Nanobody variants against aspartate 1-decarboxylase

The target is bacterial aspartate 1-decarboxylase: MLRTFLRAKIHRARVTRCDMDYVGSVSIDRDLLEACDLLPLEQVDVYNITRGTRLTTYCIPGPPGSGEIGLNGAAAHLAKVGDLVIVAAYCHLDREDIPHHRARIVLVDGANRVAQVREQTPFDLPDQEA

The starting nanobody is: EVQLLESGGGEVQPGGSLRLSCAASGFTVSDYQMSWYRQAPGKQREWVSTITRSGSTYYAESVKGRFTISRDNAKNTLYLQMSSLRAEDTAVYYCAKSFSGGSSSYYDDRSYWGQGTLVTVKP

Modelled complex:
């Protein structure tokens, strides 16, 4: 039986571009994609904190180090430049793989540059350090 | 076969410096995002620094200004220059190769890590 788990997340990045003239996707600074171990064309969800909207799309690489988070095509309708978003990707794990799973969490600064990279497991309790 | 071999750890007084090395084989370091992580006893593994394929560098706030990540493409080696060391920097340091350069994104992240090198900063 496969269960769905968070695999990767970019937390609270700012939308830098909305472009309705391109095919629907989210363009993400290649440095951020790689920090999250995301490949071009992988499915991602975009949760818009600012507007409360969410969508499912695929990612494409933007210029490395640019801080780009661009919503293209139909996705551009659901956001504006400056909105805060979470970009999330999920995976399917068999029971034997769950104990070893490590989700990749990337926190960004105000320019969408990598500020922190964390790993989180299903069994870690972030607020219970001895 | 991908192999990462860390070296350069040791004991140092507070305020001291060390340079860690990570000799890589089985892949070219400049083709991948490369990182340093550290793990103190009883703690979770903690990200320290990353160098991207384009050469951009990123640092955890706790080490920014004190540590410098670099690579030597001719020697296929990743480095971490550590200065102004503190007791809280005591940990086993690991270099890591990213998965994204054509590797699987599943589970066994041990195959992309070295064995680690111990850094001890005396109290």
């Amino acid at each position: 039986m496969l269960r769905t788990f968070l695999r990767a997340k970019i937390h609270r990045a700012r939308v830098t571009r909305c472009d309705m003239d391109y095919v629907g996707s989210v363009s993400i600074d290649r440095d951020l994609l790689e920090a999250c171990d995301l490949l071009p064309l992988e499915q991602v969800d975009v949760y818009n904190i600012t507007r409360g909207t969410r969508l499912t799309t695929y990612c494409i690489p933007g210029p490395p180090g640019s801080g780009e988070i661009g919503l293209n095509g139909a996705a551009a309708h659901l956001a504006k430049v400056g909105d805060l978003v979470i970009v999330a990707a999920y995976c399917h794990l068999d029971r034997e793989d769950i104990p070893h799973h490590r989700a990749r969490i990337v926190l960004v600064d105000g320019a969408n540059r990598v500020a922190q990279v964390r790993e989180q497991t299903p069994f870690d309790l972030p607020d219970q350090e001895a | 076969e991908v192999q990462l071999l860390e070296s350069g750890g040791g004991e140092v007084q507070p305020g001291g410096s060390l340079r860690l090395s990570c000799a890589a084989s089985g892949f070219t370091v400049s083709d991948y995002q490369m990182s340093w992580y550290r793990q103190a006893p009883g703690k979770q593994r903690e990200w320290v620094s990353t160098i991207t394929r384009s050469g951009s560098t990123y640092y955890a706030e706790s080490v920014k200004g004190r540590f410098t990540i670099s690579r030597d493409n001719a020697k296929n080696t990743l480095y971490l220059q550590m200065s102004s060391l503190r007791a809280e920097d005591t940990a086993v340091y690991y270099c890591a190769k990213s998965f994204s350069g054509g590797s699987s994104s599943y589970y066994d992240d041990r195959s992309y890590w070295g064995q680690g090198t111990l850094v001890t900063v005396k109290p």

All structures and outcomes here are computed predictions, and none has been checked by experiment.

1. We begin with Q33→Y in the binder's CDR1, and predicted affinity falls sharply. In the parent, the best design so far, Q33 rests against target E34 and hydrogen-bonds to the backbone of A35. The candidate cannot be placed reliably, perhaps because a rigid ring cannot reproduce the amide's bond. We keep glutamine.

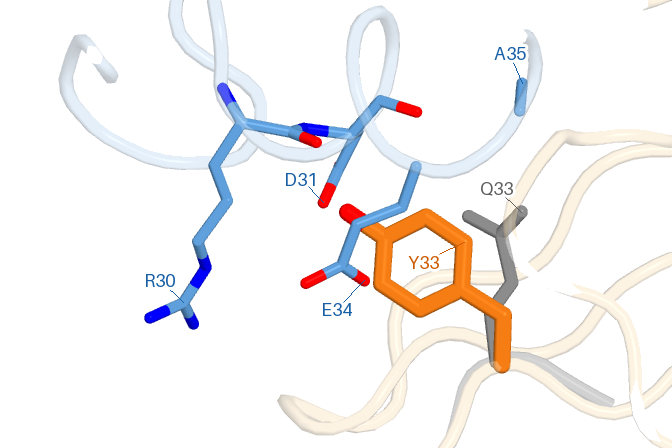
Q33→Y overlaid on the parent's pose, with the old side chain gray, the new one orange and target R30, D31, E34 and A35 blue. Only one of the repeated predictions is pictured each time, with dashes for its possible hydrogen bonds; the discussion ignores those that don't recur across predictions.

2. Y58→E, in CDR2, is far inferior by the score. The parent's tyrosine hydrogen-bonds to target D31 and lies against D31, R113 and V114. Glutamate gives no dependable pose, plausibly because it removes the ring and brings a negative charge toward D31.

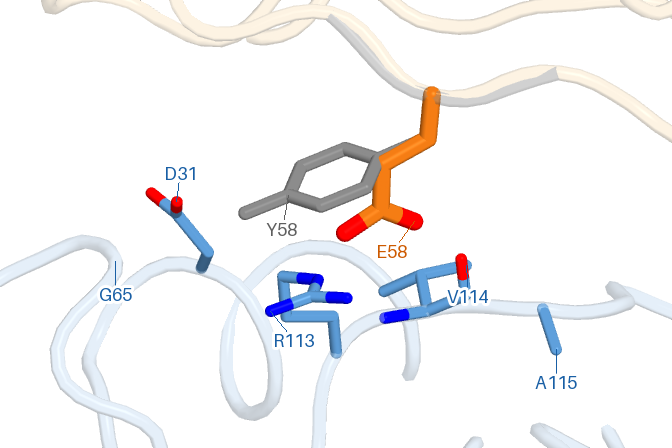
Y58→E on the parent's pose, near target D31, R113 and V114.

3. With Q33→I, the modelled interaction gets weaker. Isoleucine's side chain cannot make glutamine's hydrogen bond to the backbone of target A35, and the candidate's placement is uncertain. Both replacements at this position suggest that the flexible amide matters.

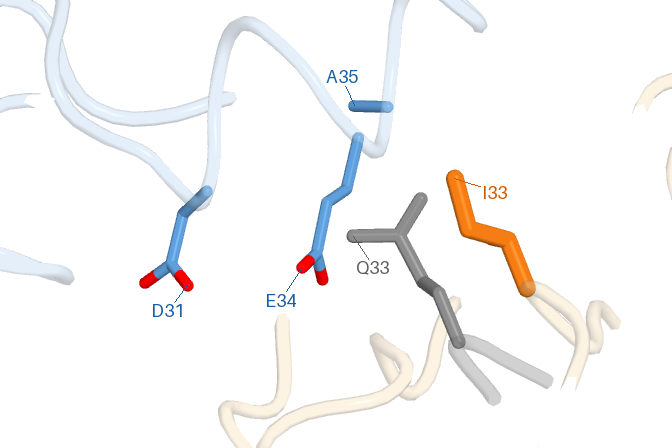
Q33→I beside target D31, E34 and A35.

4. Y58→L brings a large predicted loss. Leucine is hydrophobic, but has neither a hydroxyl for target D31 nor a flat face for R113 and V114, and no convincing complex emerges. Hydrophobicity alone seems insufficient here.

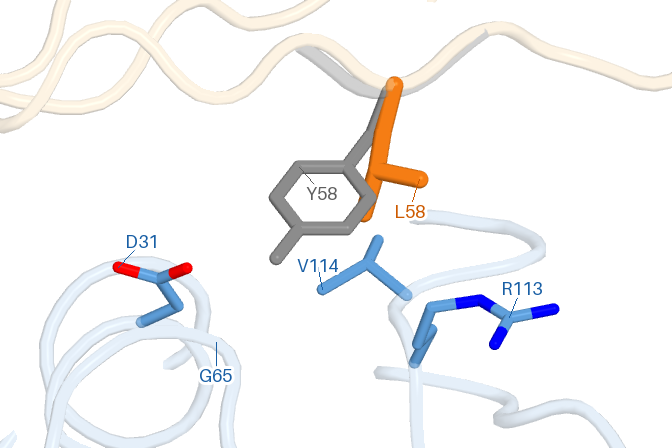
Y58→L on the parent's pose, with target D31, R113 and V114.

5. In CDR3 we come to S98→L, and predicted affinity rises. Serine has no consistent partner, whereas leucine reaches R104 on a target strand. The likely benefit is packing against the hydrocarbon stretch of that arginine. This candidate becomes the parent.

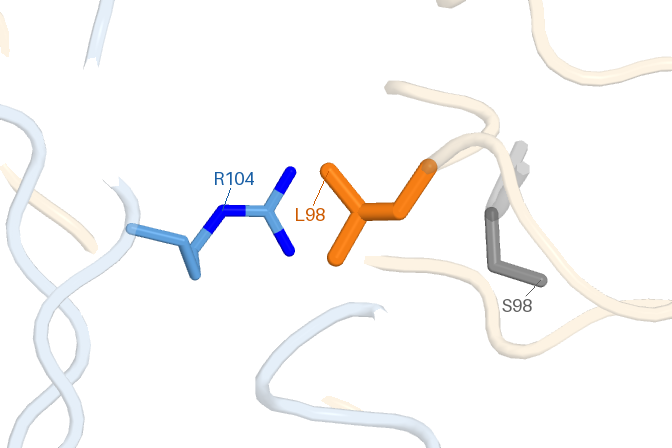
S98→L next to target R104.

6. L98→E is expected to reduce affinity greatly. Glutamate might seem a natural partner for target R104, but leucine's packing gives way to an uncertain pose. The position appears to favor nonpolar contact over an opposite charge, and leucine stays.

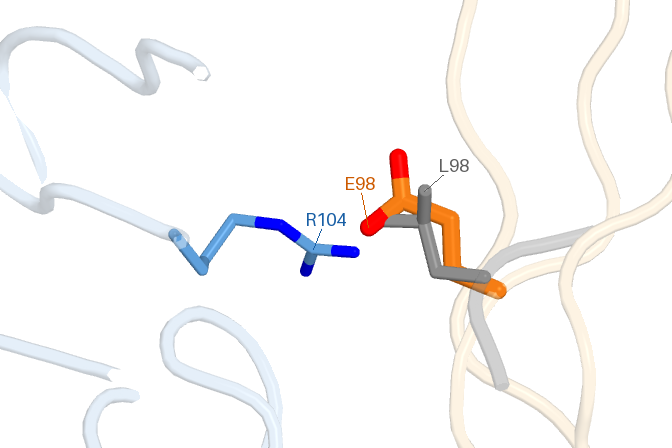
L98→E on the parent's pose, beside target R104.

7. The replacement S54→L, in CDR2, makes the modelled interaction much weaker. In this parent, serine hydrogen-bonds to target D31 and touches P64 in a target loop. Leucine cannot make that bond and may be too bulky; the candidate finds no trustworthy placement.

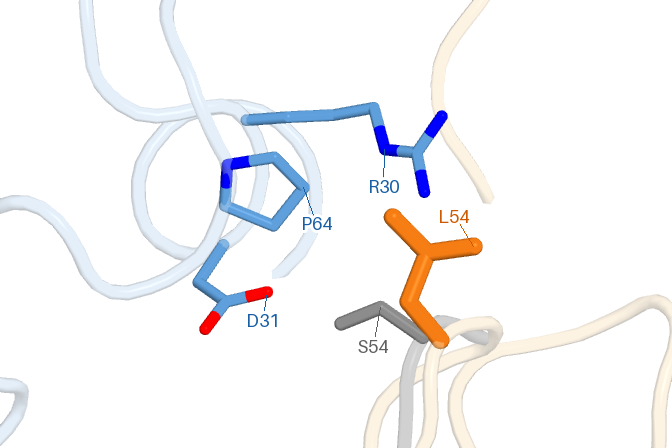
S54→L on the parent's pose, among target R30, D31 and P64.

8. For G101→D, in CDR3, predicted affinity falls steeply. Glycine only grazes target L39, and with aspartate the pose is unresolved. So faint a contact does not explain the loss, though the loop may need glycine's flexibility or tolerate charge poorly here.

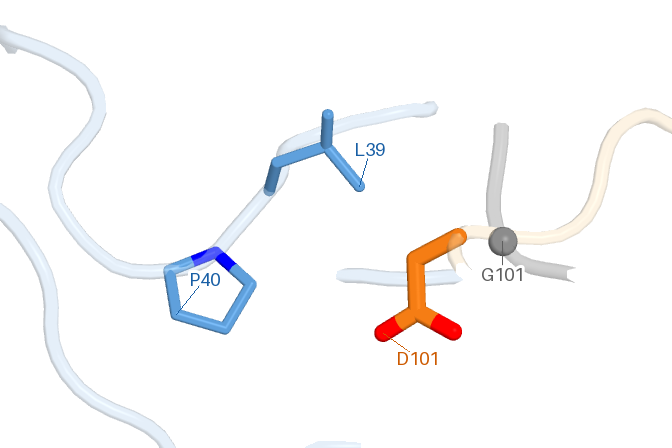
G101→D near target L39 and P40.

9. F99→R, also in CDR3, gives a large predicted gain. Phenylalanine simply leans on target D37, while arginine keeps that contact and adds a salt bridge. It also hydrogen-bonds to the backbone of target R102, and its own backbone bonds to target R104. Elsewhere, binder Q33 gains a bond to the backbone of target D31. These additions apparently outweigh having R104's positive charge nearby. We carry R99 forward with L98.

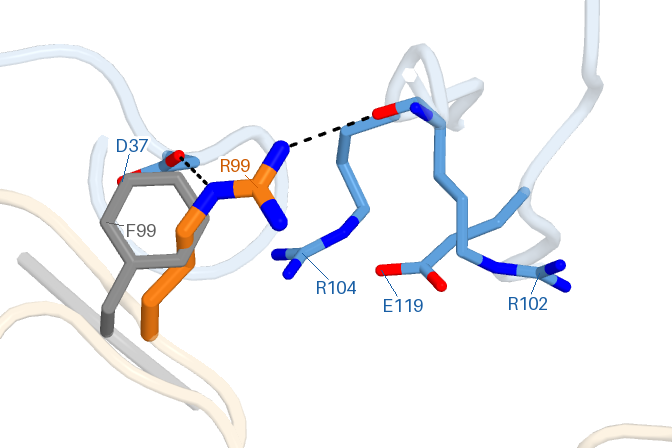
F99→R with target D37, R102, R104 and E119.

10. The candidate with S54→D is far inferior to the new parent by the score. Serine's contact is now just target P64, and aspartate leaves the complex poorly defined. Since leucine also loses here, limited room is a reasonable inference, with repulsion from target D31 a possible extra cost.

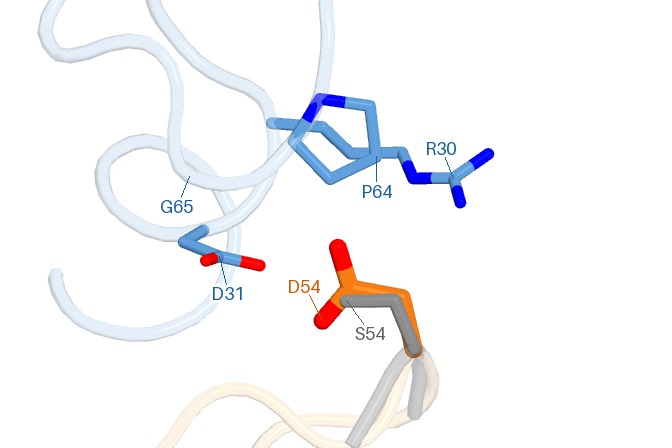
S54→D on the parent's pose, near target R30, D31, P64 and G65.

11. G102→S, in CDR3, is a predicted loss. Glycine brushes target E34, L38, L39 and P40, whereas serine holds no lasting contact. Binder R99 is also no longer close to the like charge of target R104, which ought to help, so the contacts leave the result largely unexplained. Glycine remains.

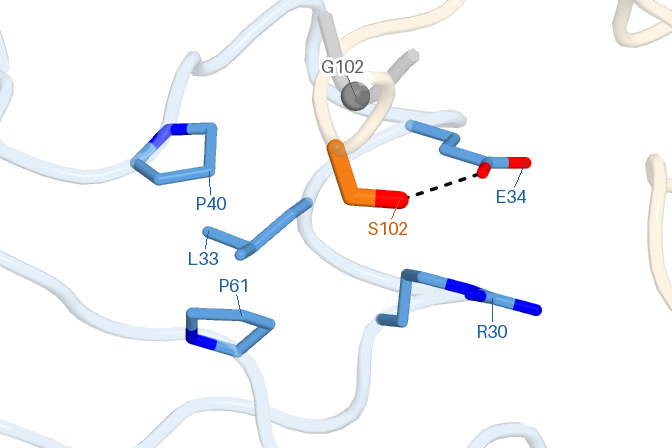
G102→S with target R30, L33, E34, P40 and P61.

12. T52→S, in CDR2, is expected to enhance affinity. Both side chains touch target D31 and hydrogen-bond to it, but the backbone of binder T57 now bonds to target R113. Removing threonine's methyl group may let CDR2 settle more closely. S52 joins L98 and R99 in the parent.

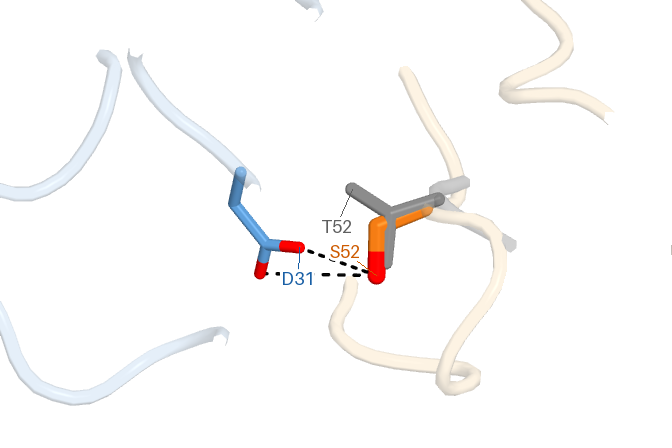
T52→S beside target D31.

13. With S52→Y, predicted affinity falls a long way. The binder shifts, and tyrosine trades serine's bond to target D31 for contact with target R17 and a hydrogen bond to E68. Binder R53 escapes the like charge of target R30 but loses its salt bridge to E34, and binder T57 loses its bond to target R113. The ring probably cannot fit where serine and threonine do.

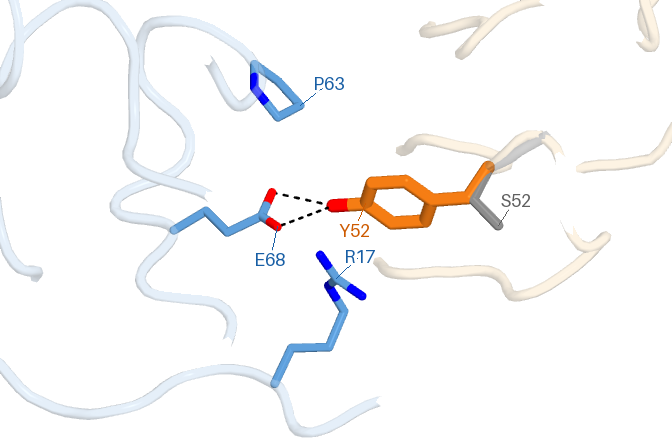
S52→Y with the parent overlaid on the new pose, near target R17, P63 and E68.

14. Y58→S leaves the modelled interaction far weaker. Serine retains none of tyrosine's steady contacts with target D31, R113 and V114. The pose moves, and binder Q33, S54 and T57 lose contacts with target E34, P64 and R113, respectively. Taken with glutamate and leucine, this suggests that the position needs both the ring and a hydroxyl at its far end.

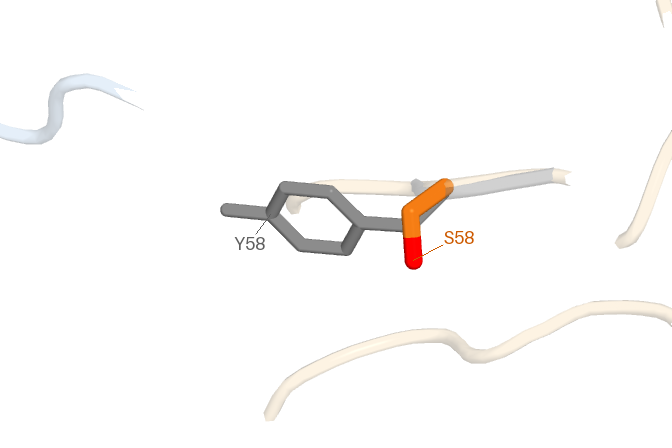
Y58→S with the parent overlaid on the new pose and no target residue near enough to draw.

15. S54→D, now on the parent carrying S52, is again a large predicted loss. Serine sits against target P64, while aspartate yields no reliable arrangement. The smaller neighbor at binder position 52 apparently does not relieve the suspected crowding or repulsion.

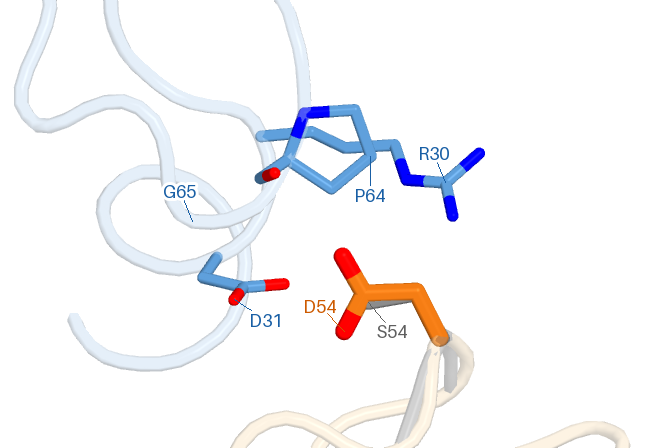
S54→D overlaid on the parent's pose, with target R30, D31, P64 and G65.

The best design overall is candidate 12, which carries T52→S, S98→L and F99→R and is far superior to the start by the score. Its sequence is: EVQLLESGGGEVQPGGSLRLSCAASGFTVSDYQMSWYRQAPGKQREWVSTISRSGSTYYAESVKGRFTISRDNAKNTLYLQMSSLRAEDTAVYYCAKLRSGGSSSYYDDRSYWGQGTLVTVKP

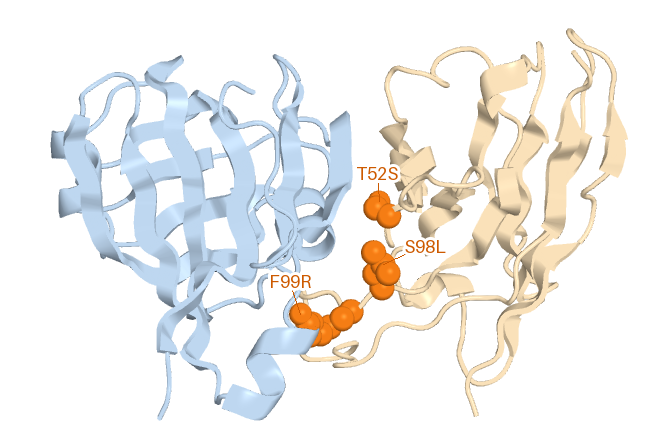
The final complex, with the target pale blue, the binder pale orange and the side chains from T52→S, S98→L and F99→R as orange spheres.

So what does this target want from a binder? In the confidently modelled final interface, the target helix bearing D31, E34 and A35 takes polar partners. Binder S52, S56 and Y58 hydrogen-bond to D31, binder R53 forms a salt bridge with E34, and binder Q33 bonds to the backbone of E34 and A35. Aromatic side chains cover another patch, with binder Y58 on target R113 and V114, and framework W47 on target V114 through V117. W47, R53 and S56 are never varied, so their roles rest on modelled contacts alone.

On the binder, the predictions favor glutamine at 33, tyrosine at 58 and small serines at 52 and 54. In CDR3 they favor nonpolar leucine at 98 against target R104, positively charged arginine at 99 against target D37, and glycines at 101 and 102. They disfavor bulk at 52 or 54, giving up the amide at 33 or the ring at 58, and acidic side chains at 54, 58, 98 or 101, even where a target arginine lies close by.